Biochemist: The target is a Fis family transcriptional regulator from Paraburkholderia.

Target sequence: MLRKKFSPPTPLPHRSARLRAIDQSPLPKEELLRLALRYHFALRWLDSDDGQLEHFVLLAQHFMIARSLCRLGCQQIPETTLADADAAISAWTNKGIQTGVFRVDRAAFDAIQAFLLAHDEQLRTASRAAVSVALADLAEMRQKAVENNAQPHSPLPAKMPEISAAGRS

Starting nanobody, numbered sequentially: QVKLQESGGGLVQPGESLTLSCAVSVRLDGILSLGWYRQAPGKQREMVASIGIYGMTDYLDSVKGRFTVSRDNTKNTVKLQMNSLKPEDTAIYYCNARTVGDDSIANYWGQGTQVTVSS

Co-folded model of the target and the binder:
């Protein structure tokens, strides 16, 4: 618990100063461990025959959280590490969506692992407040596009009638 | 909401060039990937080009070397430069943005712009 702080004008100390001190503290170690196990295991699943889209989703979520934490002034991740992870996650997610097989090759594994190791330290040192902002940024982009995505622009059925462009206005 | 608006389509002769542009209603730094898809009548929609946050690109094999995707984060735009156009490039071209949701990949689509390459 941080000491109560008085400043001019001299306000009464109150519970919000204690709560702000908690907000500046790091995540609890057990919570950090739970998060790290989830995203490190997601990468391990993608190094096996049992990878699924959900494993790429989790990695992409942490990639976006990491970028938000960098923008907030938390521990920086080298730009080359971020760029290599971006390429690996994006390319292999696209391949998985196209083929139904969710895996990474050795180079992609190494690129994503390097990012996750840097992200471990970033989360360990970030404040709860910073993590909350990063999570809010992520949540803003959540399911809204899925709702829009129900429109006719989705992939068409495998078999469709031949359609003539003639006669269109 | 992420809204996408394509422009730059039209009718051209084989071998000519077009530049498609897509205006995005939000900052691009919150978008996992951007790209272009196309759909010809009676065919499945196919990915043409994509670009990640840090500029790494991927292309459909049949357009490699002819098409170039780029992003401009300051103008919130994505462009597709199409050179050496062929009749088989005739399609409606859609801008696509992907974000990550709570348990899925979320897609945003534009309304599309027609590209017609006639002989």
């Amino acid at each position: 618990m941080l000491r109560k702080k008085f400043s001019p004008p001299t306000p009464l100390p109150h519970r919000s100063a204690r709560l702000r001190a908690i907000d500046q503290s790091p995540l609890p170690k057990e919570e950090l461990l739970r998060l790290a196990l989830r995203y490190h295991f997601a990468l391990r699943w993608l190094d096996s025959d049992d990878g699924q889209l959900e494993h790429f989703v989790l990695l992409a979520q942490h990639f976006m959280i990491a970028r938000s934490l960098c923008r907030l002034g938390c521990q920086q991740i080298p730009e080359t590490t971020l760029a290599d992870a971006d390429a690996a996650i994006s390319a292999w997610t696209n391949k998985g969506i196209q083929t139904g097989v969710f895996r990474v090759d050795r180079a992609a594994f190494d690129a994503i692992q390097a990012f996750l190791l840097a992200h471990d330290e970033q989360l360990r040192t970030a404040s709860r407040a910073a993590v909350s902002v990063a999570l809010a940024d992520l949540a803003e982009m959540r399911q809204k596009a899925v709702e829009n995505n129900a429109q006719p622009h989705s992939p068409l059925p495998a078999k469709m009638p031949e359609i003539s462009a003639a006669g269109r206005s | 909401q992420v809204k996408l608006q394509e422009s730059g389509g039209g009718l051209v002769q084989p071998g000519e060039s077009l530049t498609l542009s897509c205006a995005v209603s939000v900052r691009l730094d919150g978008i996992l990937s951007l790209g272009w898809y196309r759909q010809a009548p009676g065919k499945q929609r196919e990915m043409v080009a994509s670009i990640g946050i840090y500029g790494m690109t991927d292309y459909l094999d049949s357009v490699k070397g002819r098409f170039t995707v780029s992003r401009d984060n300051t103008k919130n735009t994505v462009k597709l430069q199409m050179n050496s156009l062929k009749p088989e490039d005739t399609a409606i071209y859609y801008c696509n943005a992907r974000t990550v949701g709570d348990d899925s990949i979320a897609n945003y689509w534009g309304q599309g712009t027609q590209v017609t390459v006639s002989s």

Structural biologist: All structures and binding effects here come from computation, not measurement.

Biochemist: Binder Leu32 in CDR1 touches target Ala60, Ile53 in CDR2 meets target Phe63, Met64, Arg67 and Asp86, and Gly101 in CDR3 hydrogen-bonds to target Gln61. What is your verdict on p.Leu32Trp + p.Ile53Met + p.Gly101Ser: help, hindrance or neither?

Structural biologist: A large predicted hindrance. No reliable pose emerges. Tryptophan may crowd the site, but no mutation is isolated.

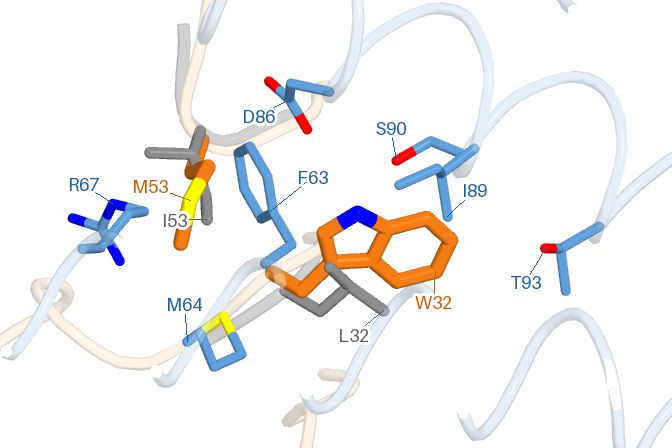
Here p.Ile53Met + p.Leu32Trp is overlaid on the earlier pose near target Phe63, Met64 and Ile89, with old side chains gray, new ones orange and target residues blue. In every panel, a dashed line is a polar contact in that particular model; the text goes by what most predictions agree on, which may be fewer bonds.

Biochemist: Binder Ser33 has no steady contact, Met56 touches target Ala87, and Ile105 touches target Val57. Would p.Ser33Val + p.Met56Thr + p.Ile105Leu be a step backward?

Structural biologist: No, a predicted step forward, and this becomes the working design. In a shifted pose, Val33 grazes target Ser90, Thr56 keeps Ala87, and Leu105 reaches Leu53, Val57 and Ile163. That broader hydrophobic contact may contribute.

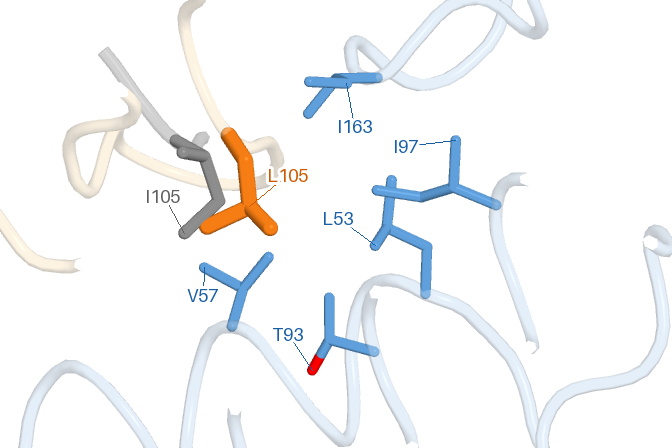
The p.Ile105Leu site with target Leu53, Val57 and Ile163.

Biochemist: Binder Gly30 brushes target Met64 and Met141, while Thr56 and Leu105 sit as you describe. Is p.Gly30Leu + p.Thr56Leu + p.Leu105Arg worth pursuing?

Structural biologist: No, predicted binding is far worse, with no dependable pose. Putting a charge into the hydrophobic patch around binder position 105 is one plausible cause.

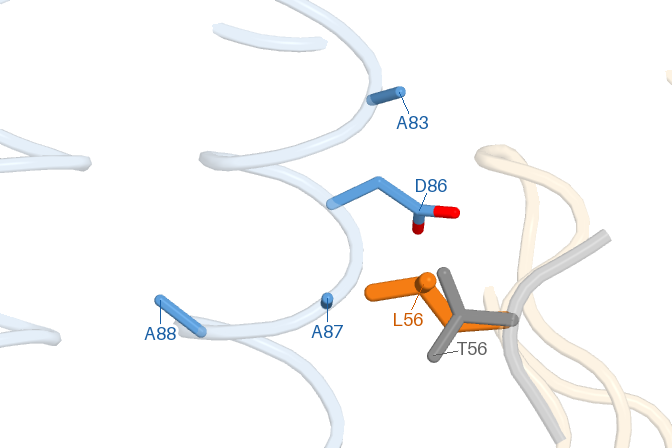
The p.Thr56Leu mutation overlaid on the earlier pose, with target Ala83, Asp86 and Ala87.

Biochemist: Binder Tyr54 lies against target Phe63, Arg67, Glu79, Leu82, Ala83 and Asp86, and Gly30 makes only light contact. Would switching to p.Gly30Asp + p.Tyr54Ala improve our hit?

Structural biologist: No, a major predicted setback. Asp30 forms a salt bridge with target Arg71, but Ala54 retains only Asp86. The pose shifts, losing hydrogen bonds to target Gln61, Arg67 and Asn148, so the rearrangement may matter more than either side chain.

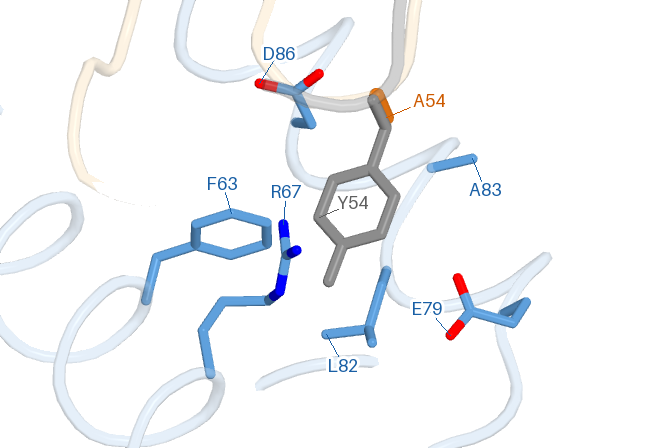
The p.Tyr54Ala site with target Phe63, Arg67 and Asp86.

Biochemist: Binder Tyr54 retains those contacts, and Arg98 in CDR3 hydrogen-bonds to target Asn94 and touches Ile163. Does p.Tyr54Ile + p.Arg98Glu damage the interface?

Structural biologist: Yes, binding likely suffers badly. Without a trustworthy pose, I cannot separate the charge reversal from the change at binder position 54.

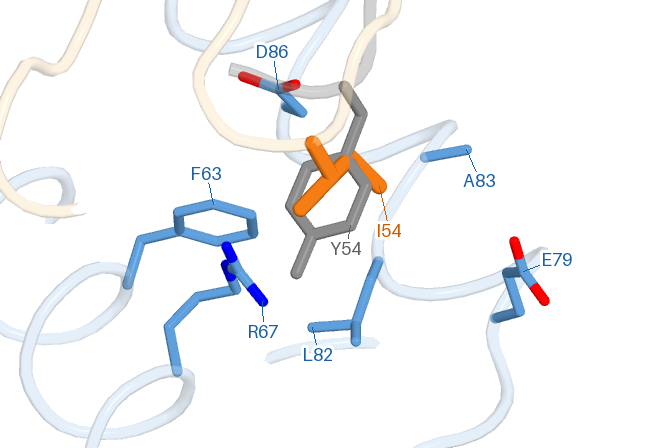
The p.Tyr54Ile site with target Phe63, Arg67 and Leu82.

Biochemist: Binder Asp29 bonds through its backbone to target Arg67, and Tyr108 bonds to the target Ala145 backbone and touches Asn148. Does p.Asp29Tyr + p.Tyr108Arg help or hinder?

Structural biologist: It is predicted to hinder severely, leaving no convincing pose. Removing an acid and adding a base may suit this arginine-bearing surface poorly.

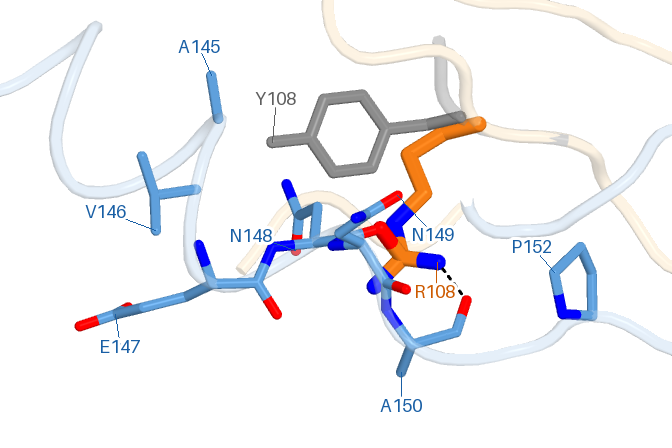
The p.Tyr108Arg site with target Ala145 and Asn148.

Biochemist: Binder Gly30 still grazes the target methionines, and Arg98 still bonds to target Asn94. Would p.Gly30Asp + p.Arg98Ile set us back?

Structural biologist: No, it is a large predicted advance and our new working design. Asp30 rests on target Met141, and Ile98 on Thr93 and Ile97. Binder Leu32 and Val33 gain target Ile89 and Thr93, respectively. Nonpolar packing against this helix may outweigh the lost hydrogen bond.

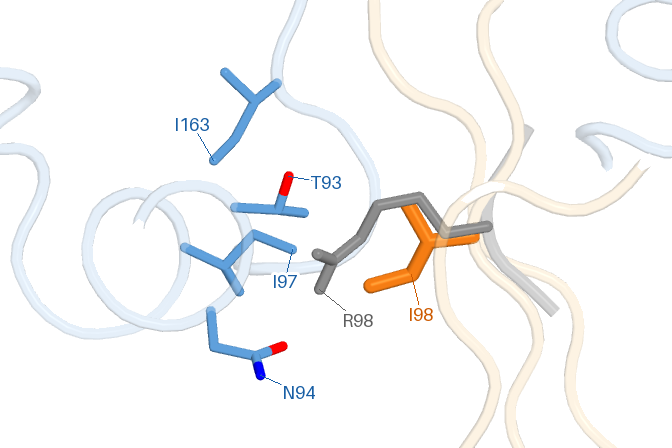
The p.Arg98Ile site with target Thr93, Asn94 and Ile97.

Biochemist: Binder Leu32 touches target Ala60 and Ile89, Ile53 meets Met64, Arg67 and Asp86, and Val100 touches Ala60 and Gln61. Is p.Leu32Glu + p.Ile53Leu + p.Val100Ala worth following up?

Structural biologist: No, modelled binding falls sharply, and the pose is uncertain. Burying glutamate among nonpolar residues could be costly, as could shrinking valine.

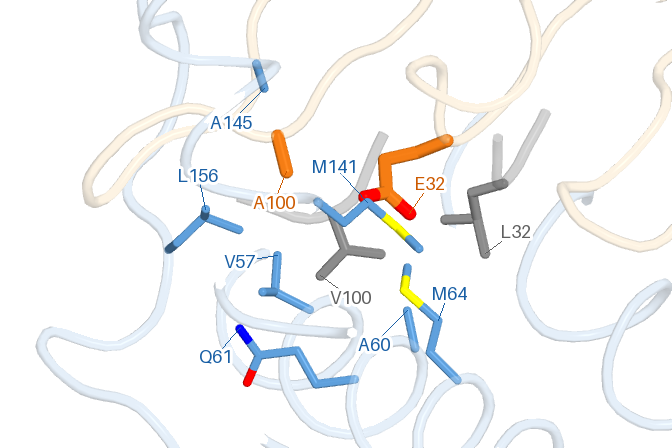
The p.Val100Ala + p.Leu32Glu sites with target Val57, Ala60 and Gln61.

Biochemist: Binder Tyr54 keeps its broad contacts, Thr99 grazes target Ala145, and Asp102 bonds to target Gln61 and pairs with Arg142. Would adopting p.Tyr54Ala + p.Thr99Leu + p.Asp102Glu be an improvement?

Structural biologist: Yes, a predicted improvement, so it becomes the working design. Ala54 holds only target Asp86, and Glu102 loses the salt bridge. However, Leu99 packs against target Lys144 and Ala145, binder Asp30 pairs with Lys144, and binder Gly55 bonds to Asp86. These gains may compensate; the tyrosine appears dispensable in this setting.

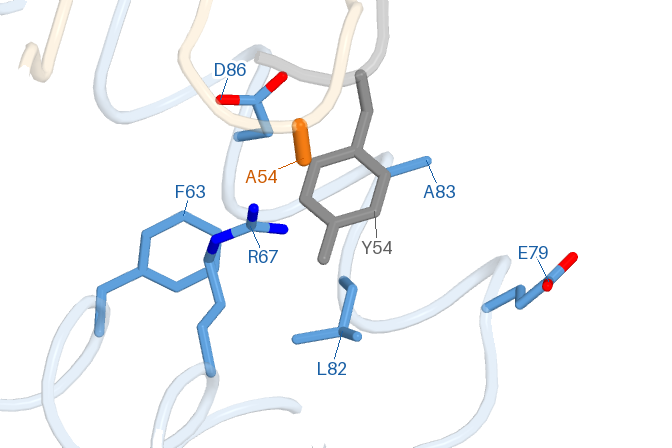
The p.Tyr54Ala site with target Phe63, Ala83 and Asp86.

Biochemist: Binder Leu32 sits against target Ala60 and Ile89, and Gly52 skims target Asp86 and Ser90. Does p.Leu32Phe + p.Gly52Leu harm the interface?

Structural biologist: Yes, binding is expected to suffer greatly. No clear pose forms. Both mutations add bulk where room may be scarce.

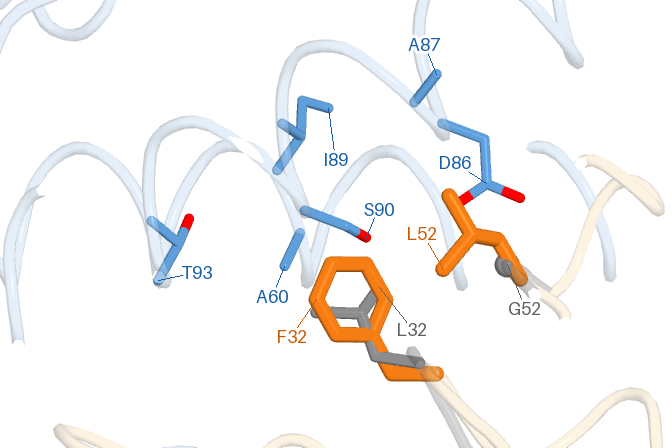
The p.Leu32Phe + p.Gly52Leu sites with target Ala60, Asp86, Ile89 and Ser90.

Biochemist: Binder Gly101 and Glu102 both bond through their backbones to target Gln61. What is your verdict on p.Gly101Phe + p.Glu102Phe?

Structural biologist: A serious predicted hindrance. Both bonds survive, and Phe101 reaches target Met141, Arg142 and Ala145. But the pose moves, and binder Ser50 loses target Asn94 while Ala106 loses Ala145. The rings may gain contact by displacing the rest.

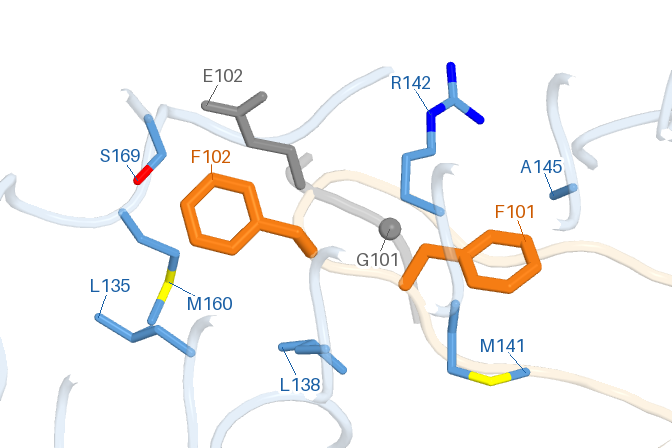
The p.Gly101Phe + p.Glu102Phe sites with target Met141, Arg142 and Ala145.

Biochemist: Binder Asp30 meets target Met141 and Lys144, Leu99 touches Lys144 and Ala145, and Asp103 brushes Leu53 and Val57. Would p.Asp30Pro + p.Leu99Phe + p.Asp103Asn be a step backward?

Structural biologist: No, more like standing still in the predictions, so the working design stays. Pro30 and Phe99 both lose target Lys144, and Asn103 remains peripheral. New hydrogen bonds to target Asn94 and Arg67 may offset the losses.

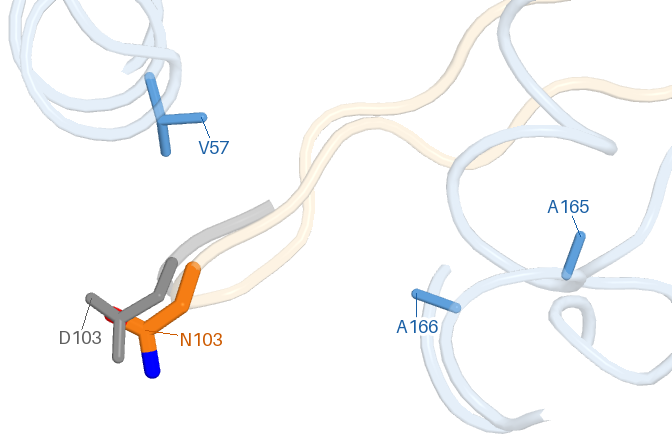
The p.Asp103Asn site with target Val57, Ala165 and Ala166.

Biochemist: Binder Val26 in CDR1 touches target Lys144, while Ile53 touches Phe63 and Arg67 and bonds to Asp86. Is p.Val26Tyr + p.Ile53Val worth pursuing?

Structural biologist: Yes, it is predicted to bind better and becomes the working design. Tyr26 keeps target Lys144, and Val53 adds Met64. As the pose shifts, binder Glu102 meets target Arg142, though Asp30 loses its salt bridge. The smaller valine may let CDR2 settle more comfortably.

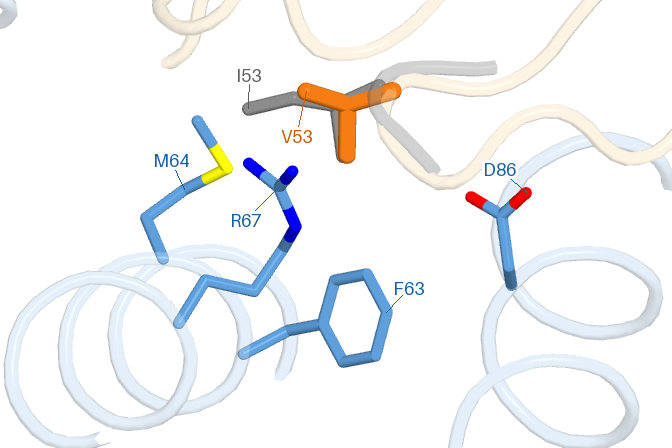
The p.Ile53Val site with target Phe63, Met64, Arg67 and Asp86.

Biochemist: Binder Thr56 hydrogen-bonds to target Asp86 and the Ala87 backbone, and Glu102 forms a salt bridge with target Arg142. Would swapping to p.Thr56Ile + p.Glu102Gln improve our hit?

Structural biologist: No, a predicted setback. Ile56 keeps the packing and its backbone bond but lacks the hydroxyl, while neutral Gln102 loses target Arg142. Either polar loss could explain it.

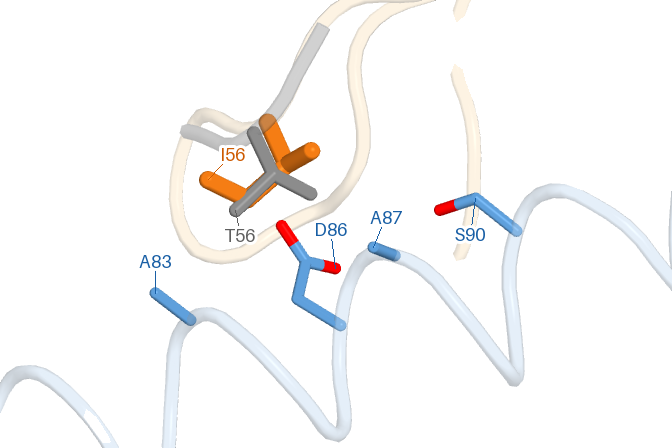
The p.Thr56Ile site with target Ala83, Asp86 and Ala87.

Biochemist: Binder Leu32 still touches target Ala60 and Ile89, and Tyr108 bonds to the target Ala145 backbone. Does p.Leu32Phe + p.Tyr108Leu damage the interface?

Structural biologist: Yes, binding likely suffers. Phe32 adds target Ser90, but Leu108 keeps only Asn148, and the shifted binder loses contacts with target Thr93 and Asn94. The missing hydroxyl or the added bulk could be responsible.

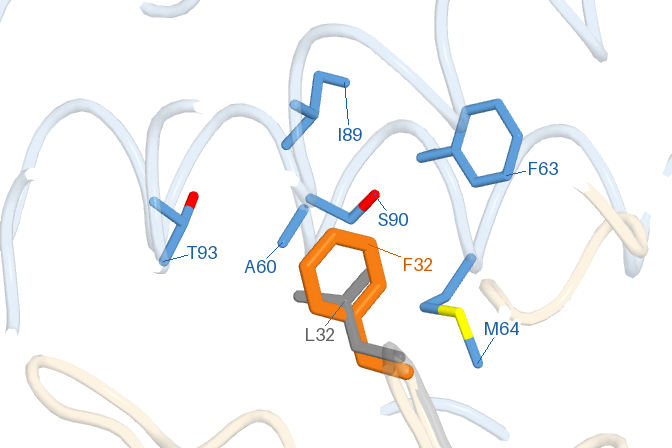
The p.Leu32Phe site with target Ala60, Ile89 and Ser90.

Biochemist: Which design is best overall, and what does this target want?

Structural biologist: The working design that added p.Val26Tyr + p.Ile53Val, predicted to bind far better than the start.

Its sequence is: QVKLQESGGGLVQPGESLTLSCAVSYRLDDILVLGWYRQAPGKQREMVASIGVAGTTDYLDSVKGRFTVSRDNTKNTVKLQMNSLKPEDTAIYYCNAILVGEDSLANYWGQGTQVTVSS

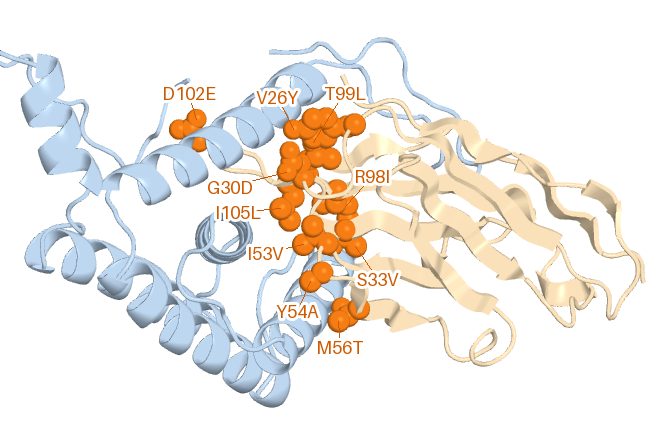
The final complex, target pale blue and binder pale orange, with side chains that differ from the start as orange spheres.

Structural biologist: The predictions favor moderately sized nonpolar side chains against the target helices: binder Leu32, Val33, Val53, Ile98, Leu99, Val100 and especially Leu105, which meets target Leu53, Phe56, Val57, Ile97 and Phe102.

Polar anchors complete the fit. The binder backbone at 53 to 56 grips target Asp86, aided by the Thr56 hydroxyl, and at 101 and 102 it holds Gln61. Binder Ser50 bonds to target Asn94, and Tyr108 to the Ala145 backbone. Binder acids Asp29 and Glu102 pair with target Arg67 and Arg142.

Mutations always came in groups, so individual rules remain inferences. Still, the predictions favor keeping those hydroxyls and acids, avoiding charge at binder positions 32 and 105, and avoiding extra bulk at 32, 52 and 101.